# Mutating a minibinder against a TonB C-terminal domain-containing protein

The target is the TonB C-terminal domain-containing protein from Polaribacter butkevichii.

Target sequence: MRILIIILAILSLSETIHSQNKSEKEKIFEFENVEITPLFEKCKPKKKAEKEKKCVKKEIMNFIYENFSHLLVGELGLPAGKYELNSKFIIGKNGEILNIAVKSENLELKKEMETVLKLMPKFSRPGKVNGIAVSTEYSLPFKIYVE

Starting binder: QALFSAQANETGVFLVYMPELKNGEFLFKYKRITASEIQGLSKKELKKLVKEFKKRFIKFLKKEQKKQ

Structure prediction before any mutation:
């Protein structure tokens, strides 16, 4: 009976270690720190990574502007104030949009931003480090101000 | 680069301004003008409201940039 309990504990620990090792092998780079910038639709390759990053940020912002329901803000009757919608997502090794996360105290605004980010097309180019496609985290600090 | 637009429905008109701040933060700023408020305004008065909103937003943006 005691030997069986020890064996079961060892097996449970082994499964936990195996799962952690798989997770730790996949490095995710921040958008600002990748060597080759992920490219979003309308953005073309540039010699300077700063110009590419500026285009990508602008075109993501334009995409959100074009797809976010501004009329929802009115329909909700939000009091004047500040509303946080801080968001992030992963740009996968094939340019796919993964792991969308939106932090907001307003559930309807949160759902709207989640819907908008789910509509984003795949990136035309992933991020790269040392010539290898990598997963890239894009952080989108975002606020709404209502007068 | 900042974008201004106006969008409308039966609940009112919204003015939207979308800059990127120096800290990499994005924002939308809204001014709601209700259907009741619009009904009482001339075309000239509405243009003045739009102009004043843009002016206040530019001032607001400069203040937010200084906090960075």
């Amino acid at each position: 009976m005691r030997i069986l309990i020890i064996i079961l504990a060892i097996l449970s620990l082994s499964e936990t270690i195996h799962s952690q090792n798989k997770s730790e092998k996949e490095k995710i780079f921040e958008f600002e720190n990748v060597e080759i910038t992920p490219l979003f639709e309308k953005c073309k390759p540039k010699k300077k990574a700063e110009k590419e990053k500026k285009c990508v940020k602008k075109e993501i912002m334009n995409f959100i502007y074009e797809n976010f329901s501004h009329l929802l803000v009115g329909e909700l009757g939000l009091p004047a104030g500040k509303y946080e919608l801080n968001s992030k997502f992963i740009i996968g090794k094939n340019g796919e949009i993964l792991n969308i996360a939106v932090k907001s105290e307003n559930l309807e605004l949160k759902k709207e931003m989640e819907t908008v980010l789910k509509l984003m097309p795949k990136f035309s180019r992933p991020g790269k480090v040392n010539g290898i496609a990598v997963s890239t985290e894009y952080s989108l600090p975002f606020k709404i101000y209502v007068e | 680069q900042a974008l201004f637009s106006a969008q409308a429905n039966e609940t009112g008109v919204f003015l939207v301004y979308m800059p990127e701040l120096k800290n990499g933060e994005f924002l939308f700023k809204y001014k709601r003008i209700t259907a009741s408020e619009i009904q009482g305004l001339s075309k000239k008065e509405l243009k003045k409201l739009v102009k004043e909103f843009k002016k206040r937003f530019i001032k607001f943006l400069k203040k937010e940039q200084k906090k960075q």

All structures and outcomes here are computed predictions, unconfirmed by experiment.

## 1. Leu3Phe+Gly24Pro

Problem: The starting binder is the first template, meaning the best design so far. How does Leu3Phe+Gly24Pro compare?

Solution: It scores below the template. Binder Leu3 in strand 1 only grazes target Asn62, as Gly24 in strand 3 does target Pro141. Proline may restrict a backbone that needs glycine's freedom, but the variant has no reliable pose, and either mutation could be responsible.

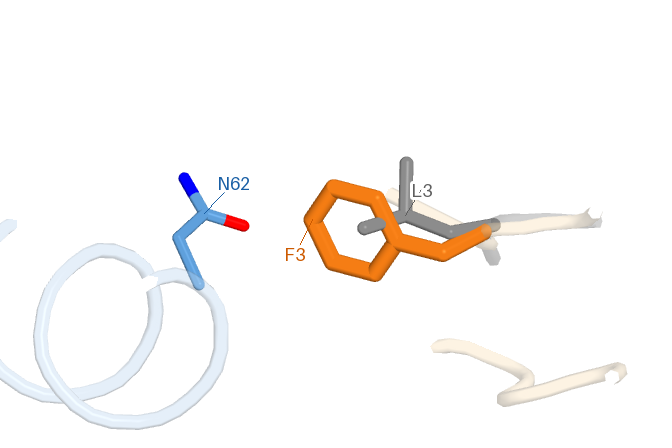
Leu3Phe beside target Asn62, with the old side chain gray, the new one orange and the target blue. These views use one predicted model apiece and draw its polar contacts as dashes; some don't hold up in repeat predictions, and the text doesn't count them.

## 2. Ala8Tyr+Phe28Lys

Problem: What follows from Ala8Tyr+Phe28Lys, in strands 1 and 3?

Solution: The pair is predicted to weaken binding. Binder Ala8 hardly reaches target Leu71, whereas Phe28 nestles among target Ile64, Tyr65, Phe68, His70 and Phe142. Burying a charge in that largely nonpolar patch is a plausible cost, though the new contacts are uncertain and the tyrosine may contribute.

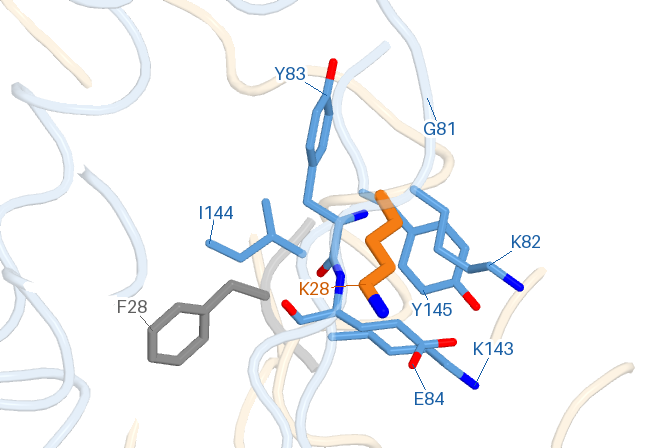
Phe28Lys, with the variant overlaid on the template's pose and target residues including Tyr83, Lys143, Ile144 and Tyr145.

## 3. Phe60Met

Problem: How does Phe60Met in helix 2 fare?

Solution: It scores about level with the template, which is kept. Binder Phe60 rests on target Tyr145. Methionine might supply a similar nonpolar surface, but the variant cannot be placed with confidence.

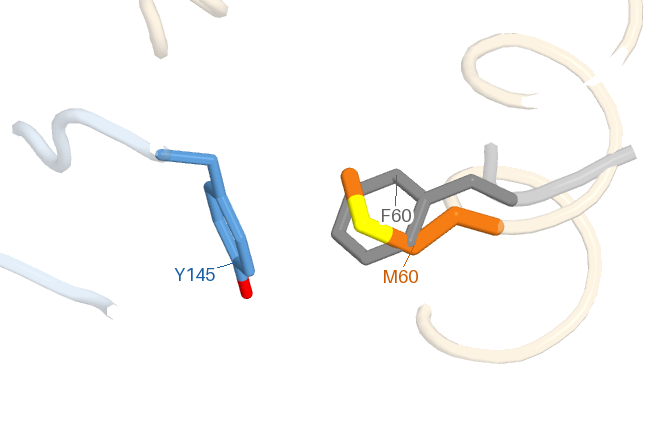
Phe60Met beside target Tyr145.

## 4. Glu25Asp+Phe60Tyr

Problem: Glu25Asp+Phe60Tyr shortens an acid in strand 3 and adds a hydroxyl in helix 2. What is the effect?

Solution: The calculation disfavors it. Binder Glu25 lies against target Pro141 and forms a salt bridge with Lys143. Aspartate may fall short of that lysine, or the hydroxyl may sit poorly by target Tyr145; no dependable pose settles the matter.

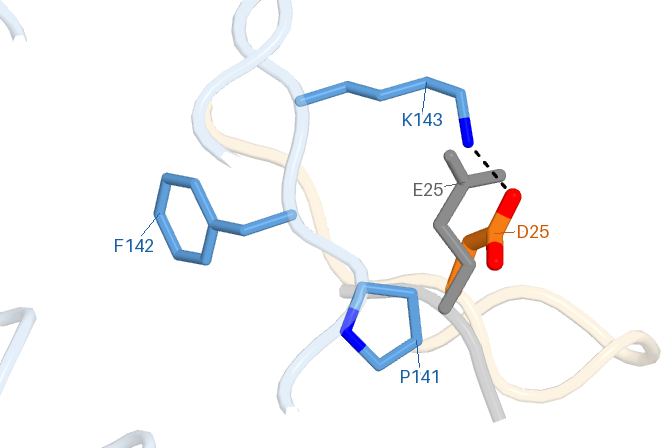
Glu25Asp with target Pro141, Phe142 and Lys143.

## 5. Phe28Trp

Problem: What does the larger ring of Phe28Trp do?

Solution: Predicted binding is about unchanged, so the template keeps Phe28. Tryptophan may preserve enough nonpolar contact around target Phe68 and Phe142, although its placement is unresolved.

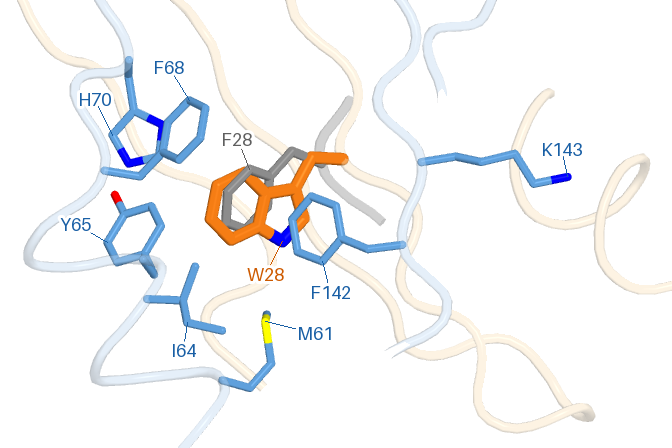
Phe28Trp with target residues including Ile64, Tyr65, Phe68, His70 and Phe142.

## 6. Phe26Val+Tyr30Val

Problem: What happens when Phe26Val+Tyr30Val puts two strand-forming valines into strand 3?

Solution: The variant scores below the template. Binder Phe26 covers target Met61, Leu140 and Phe142, while Tyr30 meets target Val73 and Ile144 and hydrogen-bonds to His70. Valine may be too short at either site, though no trustworthy pose confirms this.

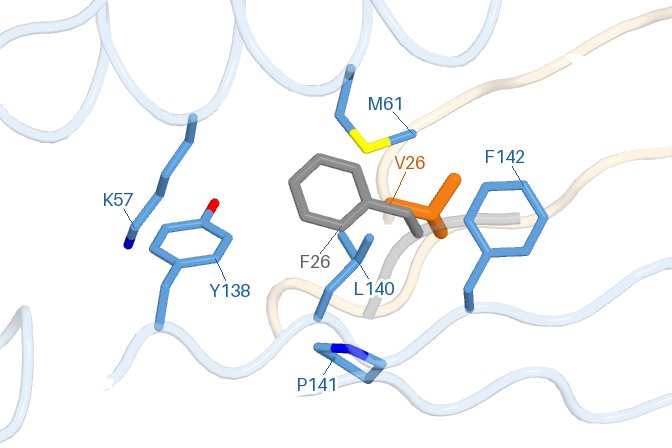
Phe26Val with target residues including Met61, Leu140 and Phe142.

## 7. Met18Phe+Arg56Lys

Problem: Where does Met18Phe+Arg56Lys, in strand 2 and helix 2, land?

Solution: The calculation has no clear preference, and the template stays. Binder Met18 contacts target Met61 and Tyr65, and Arg56 pairs with target Glu147. Retaining nonpolar character and positive charge, respectively, may explain the tie, but the new geometry is uncertain.

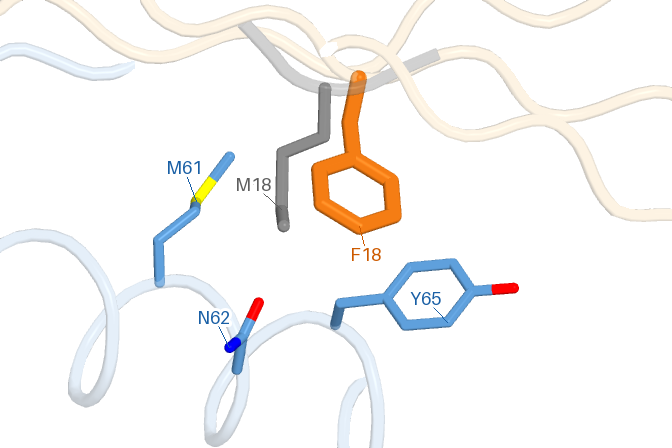
Met18Phe with target Met61, Asn62 and Tyr65.

## 8. Phe14Ile+Phe28Met

Problem: Phe14Ile+Phe28Met replaces rings in strands 2 and 3. How does it compare?

Solution: It is predicted to strengthen binding and becomes the template. Binder Ile14 retains target Leu71 and Gly74 and adds His70. Binder Met28 gives up target Ile64 and Tyr65, gains Ile144, and keeps its backbone hydrogen bonds to Lys143 and Tyr145.

The pose shifts, letting binder Arg32 hydrogen-bond to the backbone of target Gly74. Slimmer nonpolar side chains may help the sheet settle, though neither mutation can be credited alone.

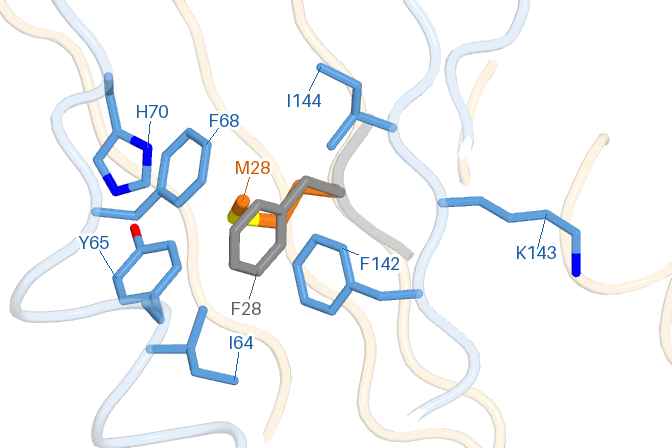
Phe28Met with target residues including Phe68, His70, Phe142 and Ile144.

## 9. Lys29Glu+Arg56Tyr

Problem: What comes of changing two charges with Lys29Glu+Arg56Tyr?

Solution: The variant roughly ties with the template and is not adopted. Both original residues form salt bridges with target Glu147. In a shifted pose, binder Glu29 in strand 3 brings a like charge near that acid, and Tyr56 leans against it. These contacts do not explain the tie.

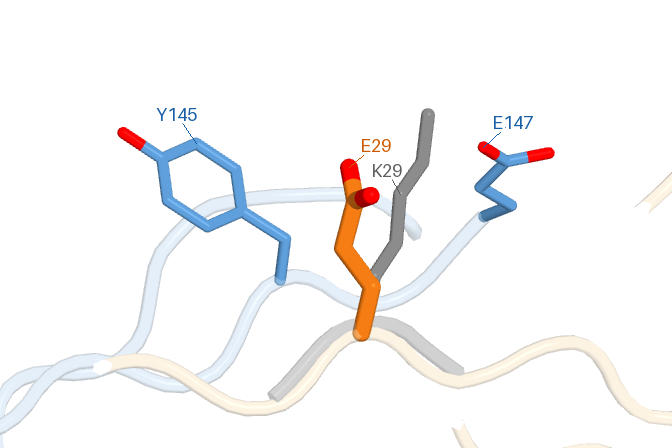
Lys29Glu with target Tyr145 and Glu147.

## 10. Phe26Leu

Problem: What does Phe26Leu do in strand 3?

Solution: It scores far above the template and replaces it. In the outgoing template's pose, binder Phe26 lies against target Lys57 and Met61. The pose shifts again, and Leu26 fits among target Met61, Ile64, Leu140 and Phe142, restoring the starting design's backbone hydrogen bonds to target Pro141 and Lys143. Leucine appears to fill this hydrophobic site while allowing the two strands to pair.

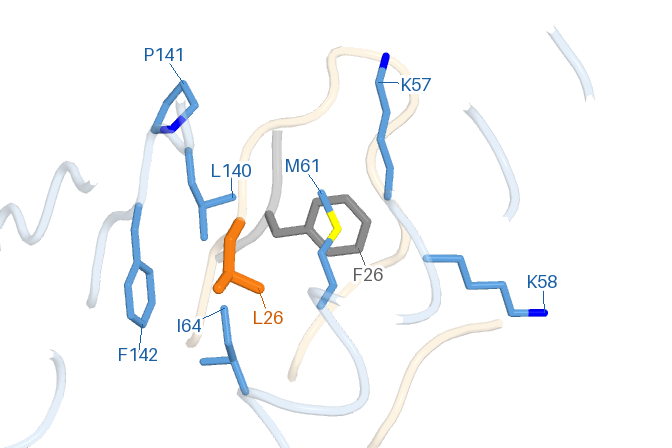
Phe26Leu with target residues including Met61, Ile64, Leu140 and Phe142.

## 11. Gln7Lys+Gly24Ser

Problem: How does the binder respond to Gln7Lys+Gly24Ser?

Solution: The pair is predicted to weaken binding greatly and yields no reliable pose. Binder Gln7 in strand 1 contacts target His70 and Leu71, while Gly24 skims target Met61, Leu140 and Pro141. The new charge may be unwelcome, or glycine may be needed: both variants replacing it lose, though neither isolates it.

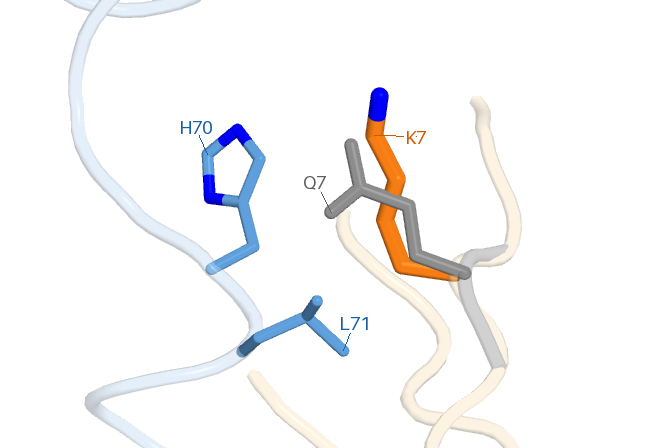
Gln7Lys with target His70 and Leu71.

## 12. Leu3Val+Ile14His

Problem: What is the result of Leu3Val+Ile14His?

Solution: It is strongly disfavored by the calculation. Binder Leu3 now rests on target Tyr65, and Ile14 on target His70, Leu71 and Gly74. Shortening one and making the other polar could erode this packing, but the variant's contacts cannot be assigned.

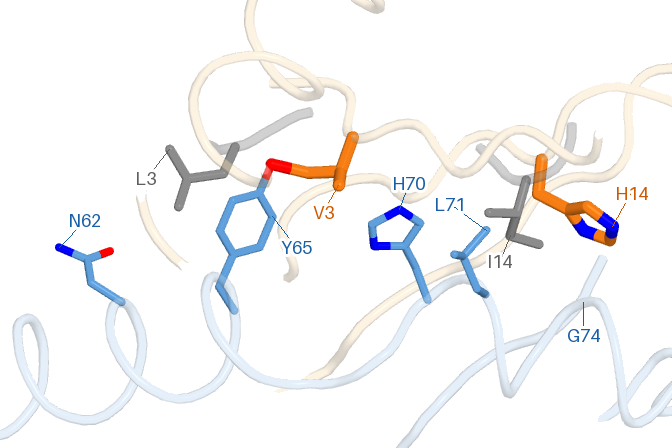
Leu3Val+Ile14His with target Asn62, Tyr65, His70, Leu71 and Gly74.

## 13. Glu64Gly

Problem: What does Glu64Gly do near the end of helix 2?

Solution: It scores below the template. Binder Glu64 only brushes target Tyr145, and glycine makes no persistent contact. Elsewhere, target Tyr65 trades binder Leu3 and Ser5 for Phe4 and Pro19. Local contacts explain little; glycine may loosen the helix.

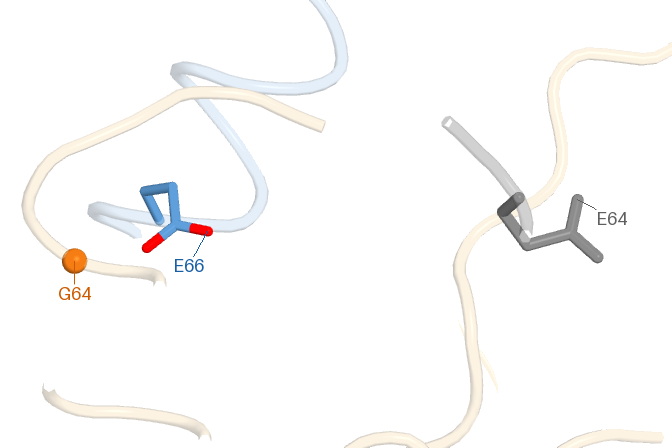
Glu64Gly with target Glu66, the template overlaid on the variant's pose.

## 14. Phe60Ile

Problem: How does a branched side chain, Phe60Ile, perform?

Solution: Predicted binding hardly changes, and the template is retained. Isoleucine meets target Tyr145 as phenylalanine does, suggesting that this contact needs no aromatic ring from the binder.

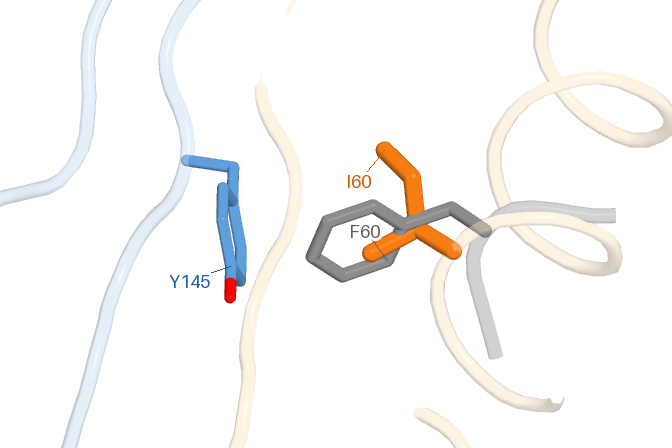
Phe60Ile beside target Tyr145.

## 15. Pro19Ala

Problem: What follows from Pro19Ala in strand 2?

Solution: The calculation strongly favors it, making it the new template. Binder Pro19 has no lasting target contact, and Ala19 only grazes target Met61. However, binder Met18 gains target Ile64 and Phe142, and Leu3 gains target Met61, while binder Leu26 and Met28 release target Ile64 and Leu27 releases target Tyr145. Removing proline's backbone constraint may let the neighboring methionine reach deeper.

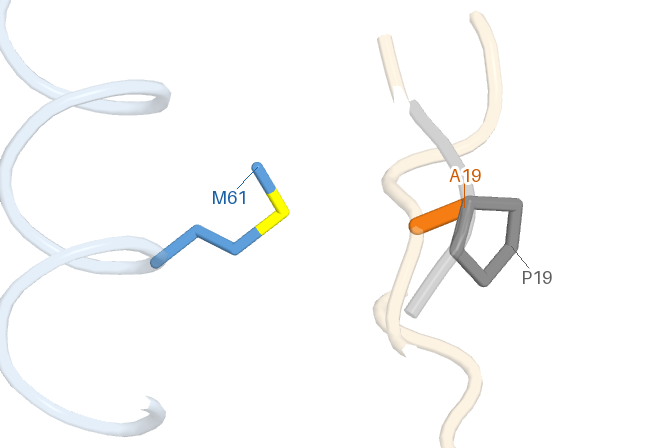
Pro19Ala beside target Met61.

## 16. Met18Trp+Tyr30Asn

Problem: Met18Trp+Tyr30Asn enlarges one side chain and shrinks another. How does it score?

Solution: It scores far below the template, with no dependable pose. Binder Met18 sits among target Met61, Ile64, Tyr65 and Phe142, where tryptophan may be too bulky. Asparagine probably cannot match binder Tyr30 in spanning target Phe68, His70, Val73 and Ile144. Either mutation could account for the drop.

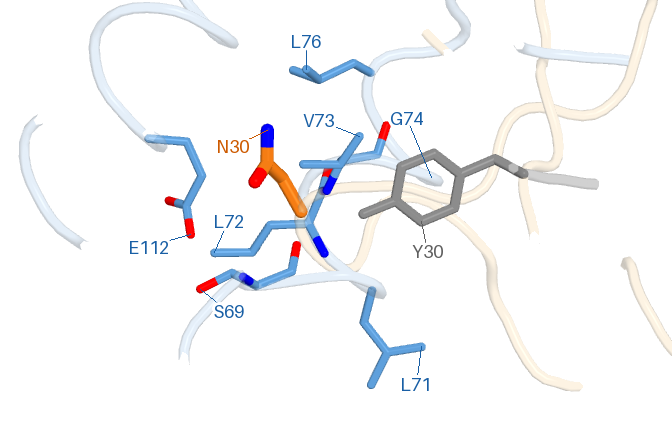
Tyr30Asn, with the variant overlaid on the template's pose and target residues including Leu71, Val73 and Gly74.

## 17. Glu20Gly+Arg56Pro

Problem: What is the effect of Glu20Gly+Arg56Pro, in strand 2 and helix 2?

Solution: Binding is predicted to weaken sharply. Binder position 20 exchanges contact with target Lys57 for a faint touch on Met61, and position 56 loses its salt bridge to target Glu147. The pose shifts, and binder Asn9 and Thr11 lose their hydrogen bonds to target Glu75. Proline may also distort the helix, although its share is unknown.

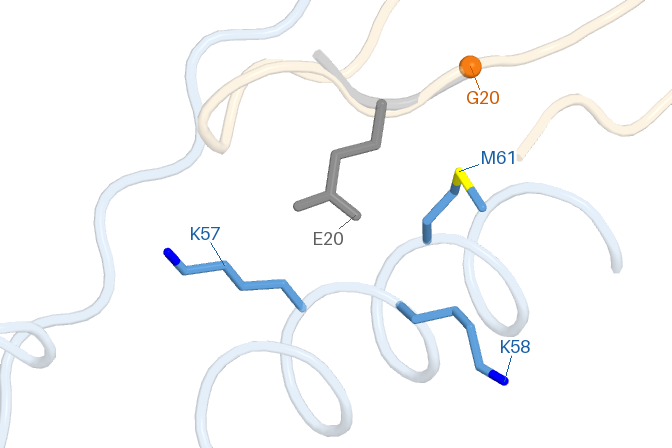
Glu20Gly with target Lys57, Lys58 and Met61.

## 18. Lys29Arg+Phe60Leu

Problem: How does Lys29Arg+Phe60Leu compare with the template?

Solution: It scores above the template and is carried forward. Both positions keep their partners: binder Arg29 contacts target Tyr145 and pairs with Glu147, and Leu60 rests on target Tyr145. Nearby, binder Leu27 regains that tyrosine, and salt bridges form from binder Lys31 to target Glu147 and from binder Glu64 to target Lys143. The benefit may lie in these indirect gains, with neither mutation isolated.

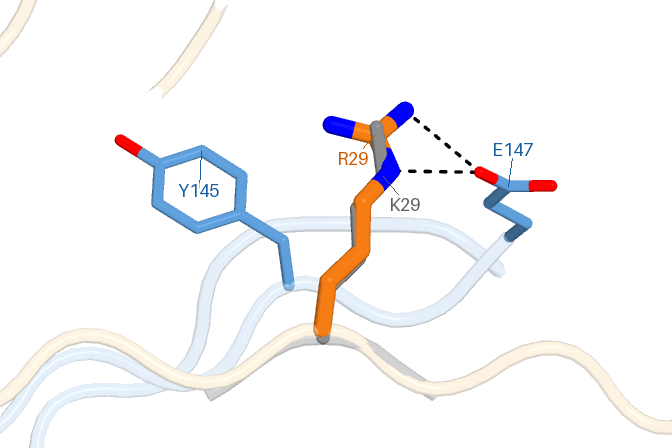
Lys29Arg with target Tyr145 and Glu147.

## What the predictions favor

The best design combines Phe14Ile+Pro19Ala+Phe26Leu+Phe28Met+Lys29Arg+Phe60Leu. It scores far above the start, and its interface is confidently predicted.

Final binder: QALFSAQANETGVILVYMAELKNGELLMRYKRITASEIQGLSKKELKKLVKEFKKRFIKLLKKEQKKQ

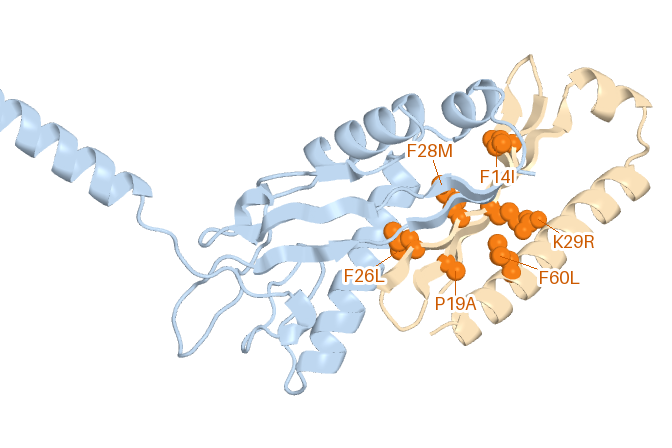
The final complex, with the target pale blue, the binder pale orange and the mutated side chains as orange spheres.

The predictions favor a binder whose strand 3 pairs with target residues 141 to 147 through the backbone at positions 26, 28 and 30. Medium-sized nonpolar side chains suit the adjoining surface: binder Leu26 and Met18 around target Met61 and Phe142, and binder Met28 and Ile14 around target His70. Binder Tyr30 supplies both a broad ring and a hydrogen bond. The clearest evidence supports leucine at 26 and alanine in place of proline at 19, each tested alone.

At the rim, the favored design offers complementary polar groups: binder Arg29, Lys31 and Arg56 for target Glu147, binder Glu25 and Glu64 for target Lys143, and binder Asn9 and Thr11 for target Glu75. Not every salt bridge appears essential, and binder position 60 accepts several nonpolar side chains.

The calculation disfavors variants that put charged or polar residues at binder positions 14 or 28, shrink Tyr30, replace Gly24, or introduce glycine or proline into helix 2. Apart from Glu64Gly, these cautions rest on paired mutations and remain tentative.